The target is a histidine triad nucleotide-binding protein from Aminiphilus, possibly a single domain of it. The binding site is mostly loops, with a few helical residues. It takes in a stretch near the N-terminus, from E3 to A16, a loop around I32 and N33, and a patch from E89 to P96.

Target sequence: MNEMCLFCGICRGAVAAQVIRQDEWTVSFRDINPVAPGHVLVVPRKHVPSAAQCDDPEMWGHLMCAVVETARAVGFEERGYRLVVNCGEEACQTIPHLHVHLLSGRRFSWPPG

The starting design is a 63-residue minibinder that meets this site with two helices and an N-terminal loop.

Starting sequence: NTIYKSAEEAEEPLMILFVTIARTSRLLRKDRGNAAYYSRRIRALRNVYTEVMRQYLRHKRAQ

Predicted structure:
């Protein structure tokens, strides 16, 4: 699983990605199949399969801080942005590695889904 | 674009991309309401796979 994980592969540089920022705990990179004009993924370097399996408050802190810093770096602050974490099949989690979608660049619909 | 220095270096991303494409293809069949999204994602992943395969084959020919 970890060896065949796309996001683990991106984090260690084995799989090419448009990396925007990274730190000791996280990597932020552009989604290869964007659903908004701005679409970035923020992932932990550690292989955490889903939000339901992340019981480390410090990792959540690292992720959310990285999201905010990435949004600033790519210029999403003025228009605003939406964060989405999908957990499980019906929530459309397609890669079993915890990731935060950072979305911006258009008006988003409400309610979600 | 990442430049791979050997066939061995390209093997890992090829395996990862193949598995990811296979997973996404299963989701396309299972979740028809999101088929257009999955089709676009598969296309994007295949483009990356093709480029890595091109580099892999170039290195294998040089061996």
């Amino acid at each position: 699983m970890n060896e065949m994980c796309l996001f683990c592969g991106i984090c260690r540089g084995a799989v090419a990605a448009q990396v925007i920022r990274q730190d000791e705990w996280t990597v932020s990179f552009r989604d290869i199949n964007p659903v908004a004009p701005g679409h970035v993924l923020v992932v932990p370097r550690k292989h955490v399969p889903s939000a339901a399996q992340c019981d480390d408050p410090e990792m959540w802190g690292h992720l959310m801080c990285a999201v905010v810093e990435t949004a600033r770096a790519v210029g999403f602050e003025e228009r605003g942005y939406r964060l989405v974490v999908n957990c499980g099949e019906e929530a459309c989690q397609t890669i079993p590695h915890l990731h935060v979608h950072l979305l911006s660049g258009r008006r988003f619909s409400w309610p979600p889904g | 674009n990442t430049i791979y220095k050997s066939a061995e270096e390209a093997e890992e991303p090829l395996m990862i991309l193949f598995v990811t494409i296979a997973r996404t293809s299963r989701l396309l069949r299972k979740d028809r309401g999101n088929a257009a999204y999955y089709s676009r994602r598969i296309r994007a992943l295949r483009n990356v796979y093709t480029e890595v395969m091109r580099q892999y084959l170039r290195h294998k020919r040089a061996q």

All structures here are computed, and every stated effect on binding comes from a calculated score rather than an experiment. Each candidate adds mutations to the best binder so far, called the reference, and is compared with it.

What happens with M to E at position 15, where the binder's first helix rests against the target's M4? Predicted binding is about the same, and the reference stays. Glutamate still lies against M4, probably using the nonpolar stem of its side chain, and the binder's T20 picks up the target's L6.

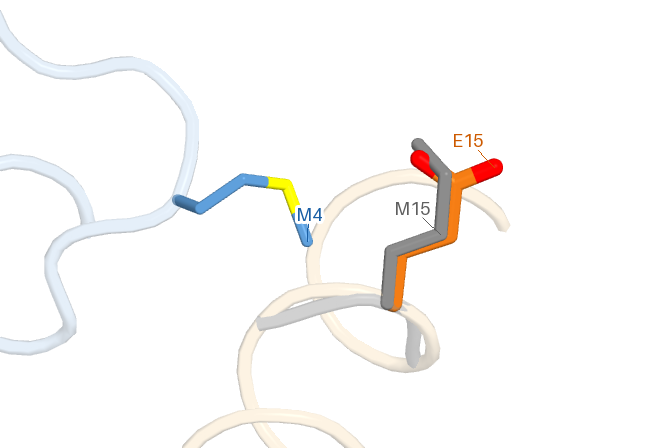
M to E at position 15 beside the target's M4, with the old side chain gray, the new one orange and target residues blue. In every panel, a dashed line is a polar contact in that particular model; the text goes by what most predictions agree on, which may be fewer bonds.

How about I to M at position 16 with R to Q at position 41? The isoleucine contacts the target's M4, L6 and V15, while the arginine, in the second helix, forms a salt bridge with the target's D31 and touches its N33. The pair ties with the reference in silico and is not kept. Methionine trades V15 for the target's E3, C5 and G9, and glutamine gives up the salt bridge but hydrogen-bonds to N33. Gains and losses may cancel.

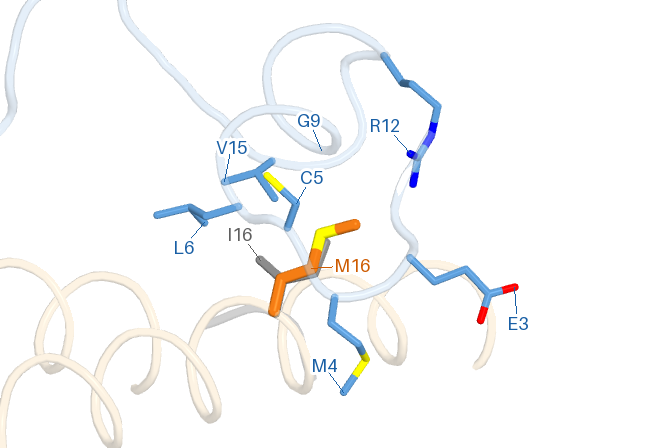
I to M at position 16, with target residues including M4, L6 and V15.

What comes of E to W at position 12 and V to W at position 19? In the first helix, the glutamate pairs with the target's R12 and touches its A14, and the valine meets its M4. The modelled interface deteriorates, so both mutations are dropped. The tryptophans only graze the target's N-terminal residues, and the salt bridge is gone. Their bulk apparently finds no pocket, though neither can be blamed alone.

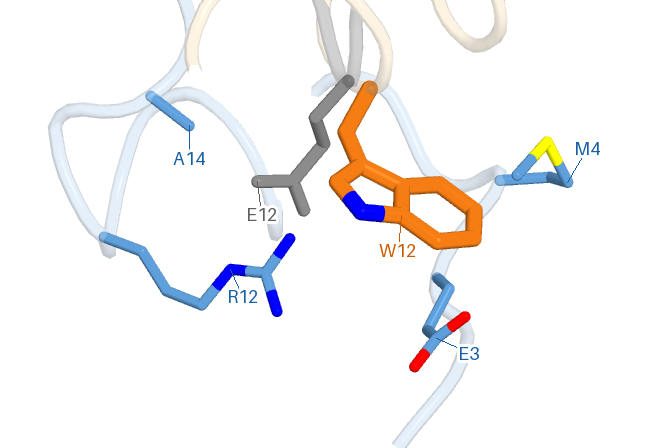
E to W at position 12, with the target's E3, M4, R12 and A14.

What about two loop mutations, T to S at position 2 and D to R at position 31? The threonine sits against the target's A16, and the aspartate just brushes its C92. This candidate is inferior by the score and is set aside. Arginine makes new hydrogen bonds to the backbone of the target's E89 and Q93, but serine has no lasting contact. The missing methyl group at position 2 may matter, or arginine may carry a cost of its own.

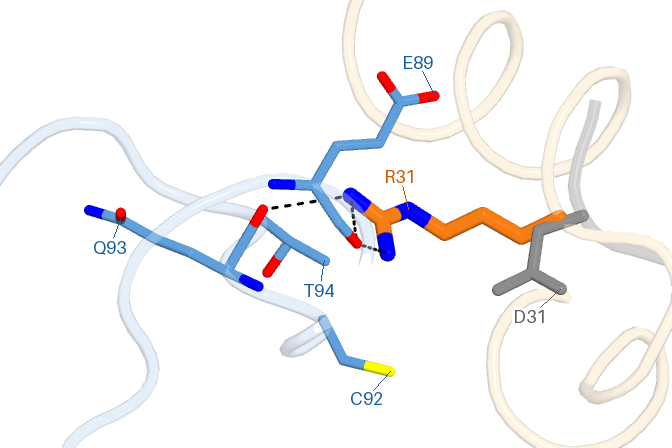
D to R at position 31, with the target's E89, C92, Q93 and T94.

How does the binder respond to Y to D at position 4 and R to G at position 23? The loop tyrosine hydrogen-bonds to the backbone of the target's A14, and the first-helix arginine leans on its P96. The score hardly moves, and the reference stands. Neither new residue holds on to the target, and the binder's T2 loses A16 as well. These contacts seem dispensable in this setting.

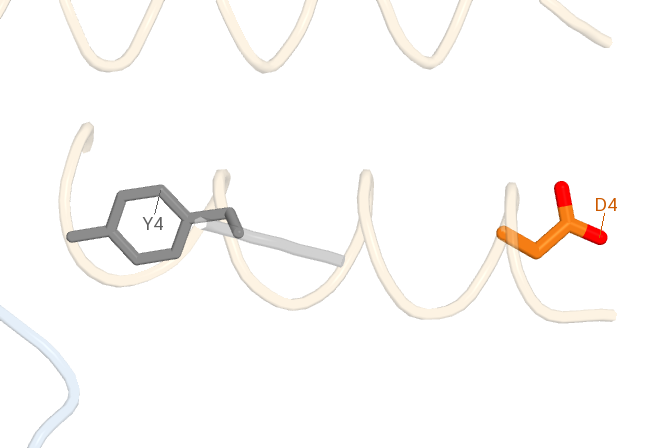
Y to D at position 4, with the old binder laid onto the new pose and no target residue near enough to draw.

What follows from R to Y at position 40, a second-helix residue in glancing contact with the target's N33? The candidate underperforms in silico and is discarded. Tyrosine touches N33 just as lightly, so the contacts do not explain the decline.

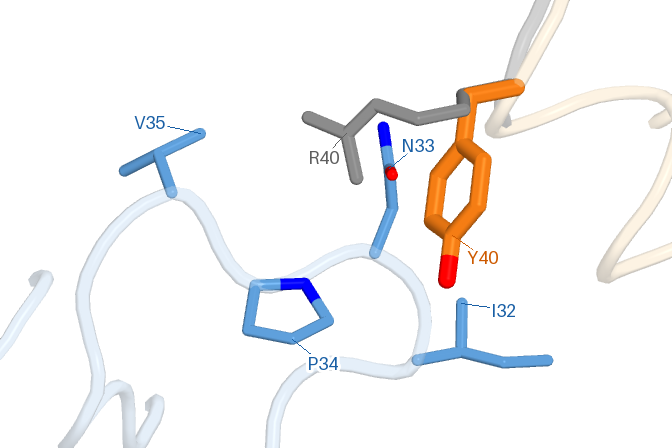
R to Y at position 40, near the target's I32, N33, P34 and V35.

What do P to I at position 13 and L to I at position 17 do to the first helix? The proline rests on the target's A14 and V15, and the leucine skims its L6. Predicted binding is essentially unchanged, and neither mutation is kept. The binder adopts a different pose, in which neither isoleucine steadily touches the target, so the tie says little about their fit in the original arrangement.

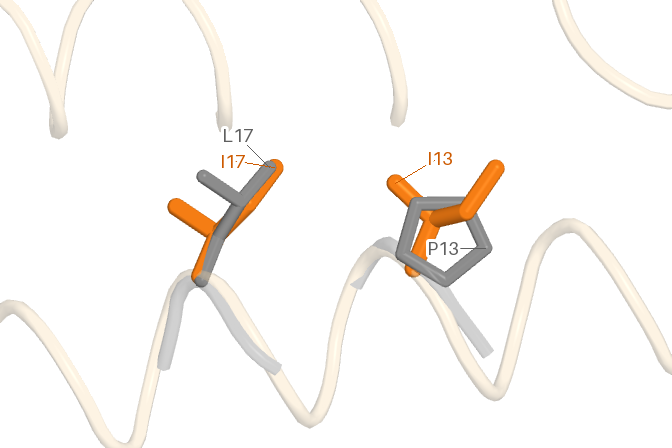
P to I at position 13 and L to I at position 17, with the old binder laid onto the new pose and no target residue near enough to draw.

Suppose I to M at position 16 is paired with K to G at position 30? The isoleucine lies among the target's M4, L6 and V15, and the lysine, late in the first helix, forms a salt bridge with its E89. Predicted binding is weaker, and the reference is retained. Methionine makes the same contacts as in the earlier tied candidate, while glycine leaves E89 without its lysine partner. Suspicion therefore falls on position 30, through the lost charge pair or glycine's tendency to loosen a helix.

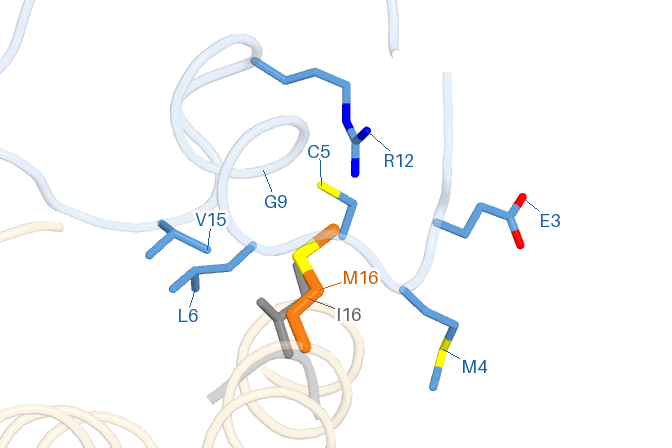
I to M at position 16, with target residues including E3, M4, C5, L6 and G9.

Where do E to M at position 12 and I to L at position 16 lead? They replace the partner of the target's R12 and the side chain against its M4, L6 and V15. The modelled interface deteriorates, and the pair is dropped. Leucine keeps M4 and L6 and swaps V15 for C5, but methionine only brushes R12. Hydrogen bonds from the binder's Y4 to A14 and its Y37 to N33 also vanish, though Y4 finds the target's A16. Losing the polar partner for R12 is a plausible cause, again not isolated.

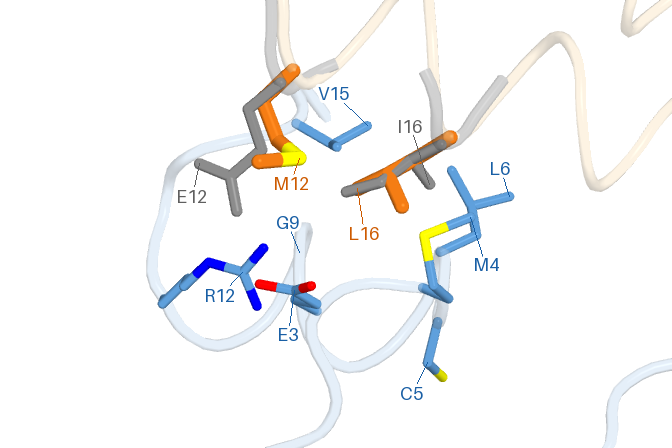
I to L at position 16 and E to M at position 12, with target residues including M4, L6, R12 and V15.

What is the effect of Y to M at position 38, where the second helix meets the target's T94? The candidate draws level with the reference by the score and is not adopted. Methionine also rests on T94, suggesting that this contact needs no aromatic ring.

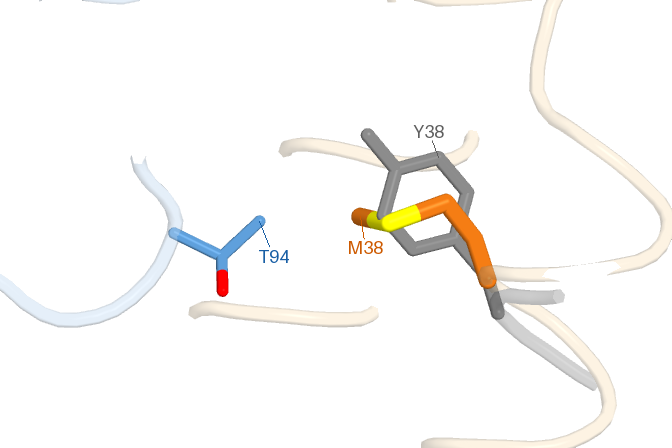
Y to M at position 38, beside the target's T94.

And L to M at position 27, which touches the target's T94 from the first helix? In silico there is little difference, so leucine stays. Methionine lies against the target's E89 instead, apparently exchanging one contact for another of similar worth.

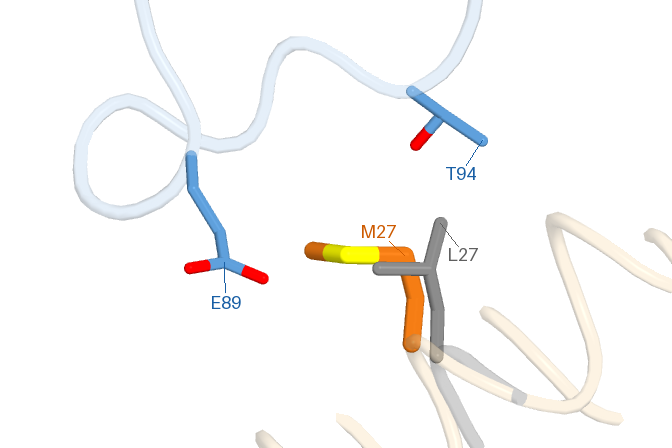
L to M at position 27, with the target's E89 and T94.

How do P to V at position 13 and R to Q at position 40 fare? The proline contacts the target's A14 and V15, and the arginine grazes its N33. Predicted binding holds steady, and the reference remains. Valine keeps only V15, and glutamine still brushes N33. Since tyrosine at position 40 scored lower, that position may prefer a flexible polar side chain.

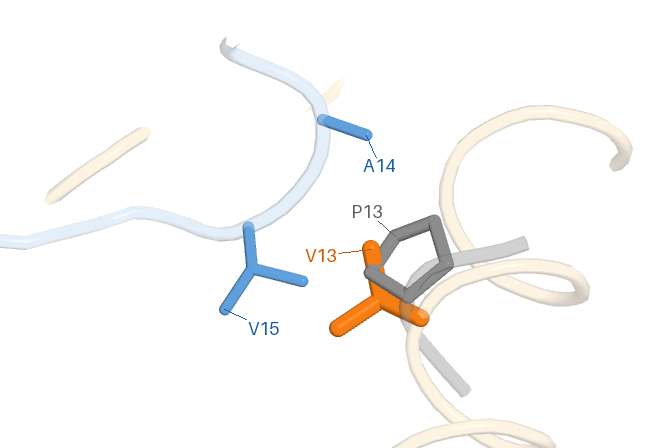
P to V at position 13, with the target's A14 and V15.

What about R to M at position 41, replacing the arginine that pairs with the target's D31 and touches its N33? The modelled interface improves, and this candidate becomes the reference. Methionine has no salt bridge, but it keeps N33 and adds the target's I32. A greasy side chain probably suits this spot better than a charge, which is costly to strip of water. That also fits the lack of gain in the candidate with polar glutamine here.

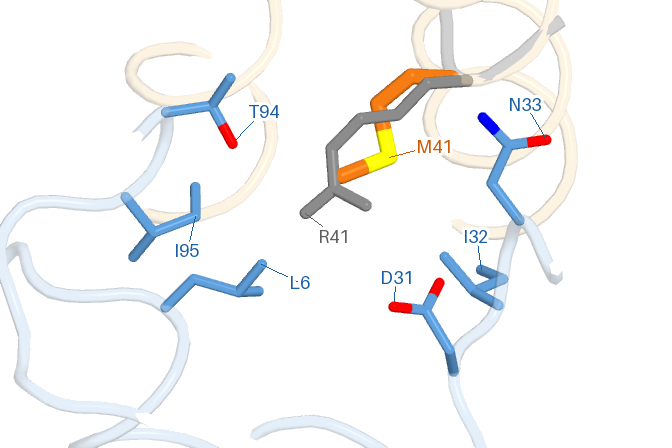
R to M at position 41, with target residues including D31, I32, N33 and I95.

With M41 in place, what comes of T to I at position 2 and V to N at position 48? The threonine touches the target's A16, while the valine, in the second helix, has no persistent contact. This candidate outperforms the reference in silico and replaces it. Isoleucine covers the target's V15 as well as A16, asparagine lightly touches both, and the binder's M41 now reaches the target's I95. Added nonpolar contact is a likely reason, but the two mutations share the credit.

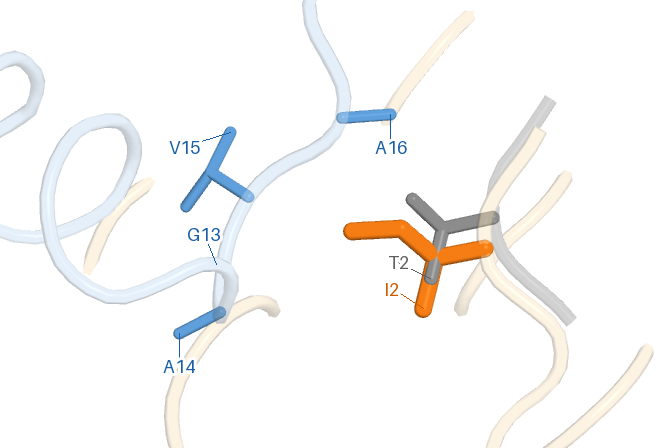
T to I at position 2, with the target's G13, A14, V15 and A16.

What happens with E to D at position 12 and P to D at position 13? In the current reference, the glutamate pairs with the target's R12, and the proline only skims its A14 and V15. Predicted binding is far weaker, and both mutations are rejected. The binder's D12 keeps the charge but loses the target, perhaps because it is too short. Its D13 hydrogen-bonds to the backbone of A16, yet puts a charge against nonpolar A14 and V15. The binder's I16 also loses M4, and its Y4 loses A14. Either aspartate could be responsible.

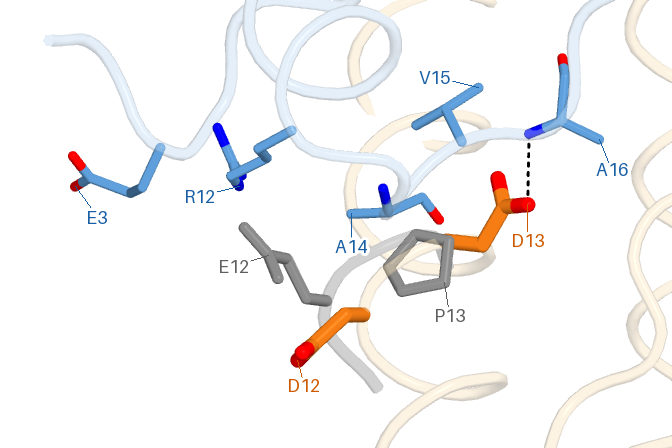
E to D at position 12 and P to D at position 13, with target residues including R12, A14, V15 and A16.

How about N to M at position 1 with E to Q at position 12? The terminal asparagine brushes the target's A16, and the glutamate holds its R12. The score is much the same, so the reference is kept. Methionine makes no steady contact, while glutamine hydrogen-bonds to R12. Alongside the tryptophan, methionine and aspartate candidates, this suggests that reach and polarity matter more than charge at position 12.

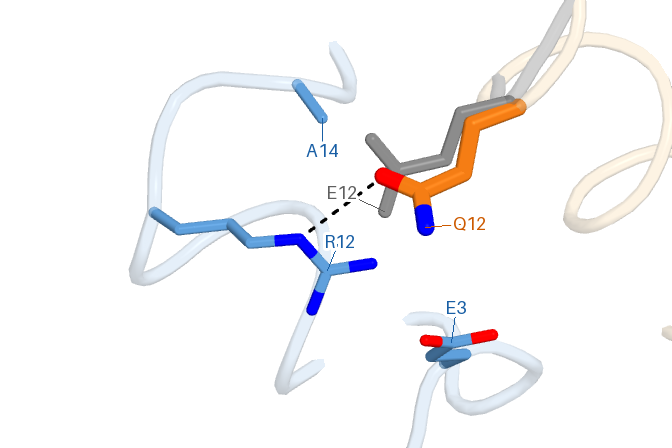
E to Q at position 12, with the target's E3, R12 and A14.

What results from Y to I at position 4 and R to M at position 40? The tyrosine hydrogen-bonds to the backbone of the target's A14, and the arginine now hydrogen-bonds to its N33. The candidate is inferior by the score and is not carried forward. Both bonds disappear, with isoleucine off the target and methionine only grazing N33. Because earlier candidates tied with aspartate at position 4 or glutamine at position 40, the cost may lie in making these positions nonpolar.

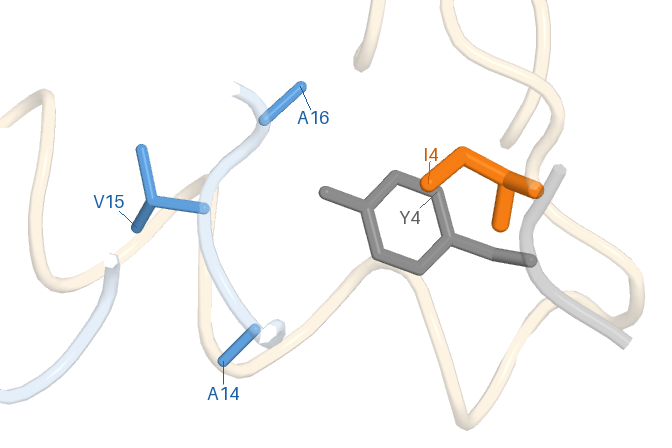
Y to I at position 4, near the target's A14, V15 and A16.

The best design overall carries T to I at position 2, R to M at position 41 and V to N at position 48. Its predicted binding is far stronger than that of the starting design, and its interface is modelled with confidence.

Final sequence: NIIYKSAEEAEEPLMILFVTIARTSRLLRKDRGNAAYYSRMIRALRNNYTEVMRQYLRHKRAQ

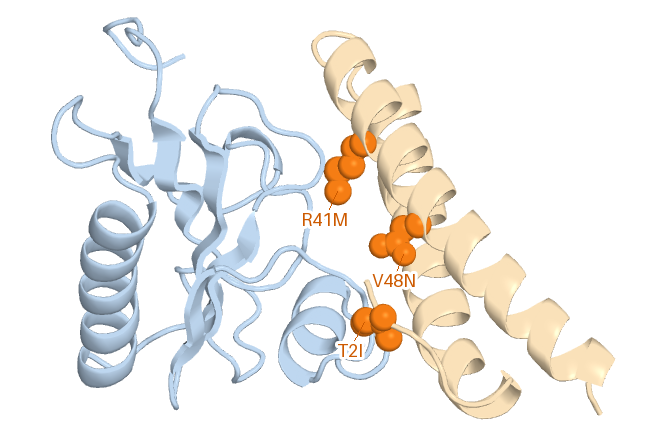
The final complex, with the target pale blue, the binder pale orange and the side chains that differ from the start as orange spheres.

Against this target, the predictions favor nonpolar contact flanked by polar side chains that can reach their partners. The clearest preference is for methionine over arginine at binder position 41, by the target's I32, N33 and I95, with the binder's A44 and L45 also against I32. Isoleucine at position 2, covering the target's V15 and A16, is favored in combination with asparagine at position 48. Along the first helix, the binder's M15, I16, V19 and T20 cover the target's M4, L6 and V15, with some latitude at positions 15 and 16.

Among polar contacts, the predictions favor glutamate or glutamine at position 12 for the target's R12, lysine at position 30 for its E89, and arginine or perhaps glutamine at position 40 near its N33. They argue against tyrosine at position 40. Less certainly, since these came in pairs, they also argue against short or nonpolar residues at position 12, tryptophan at 19, aspartate at 13, glycine at 30, and making positions 4 and 40 nonpolar together.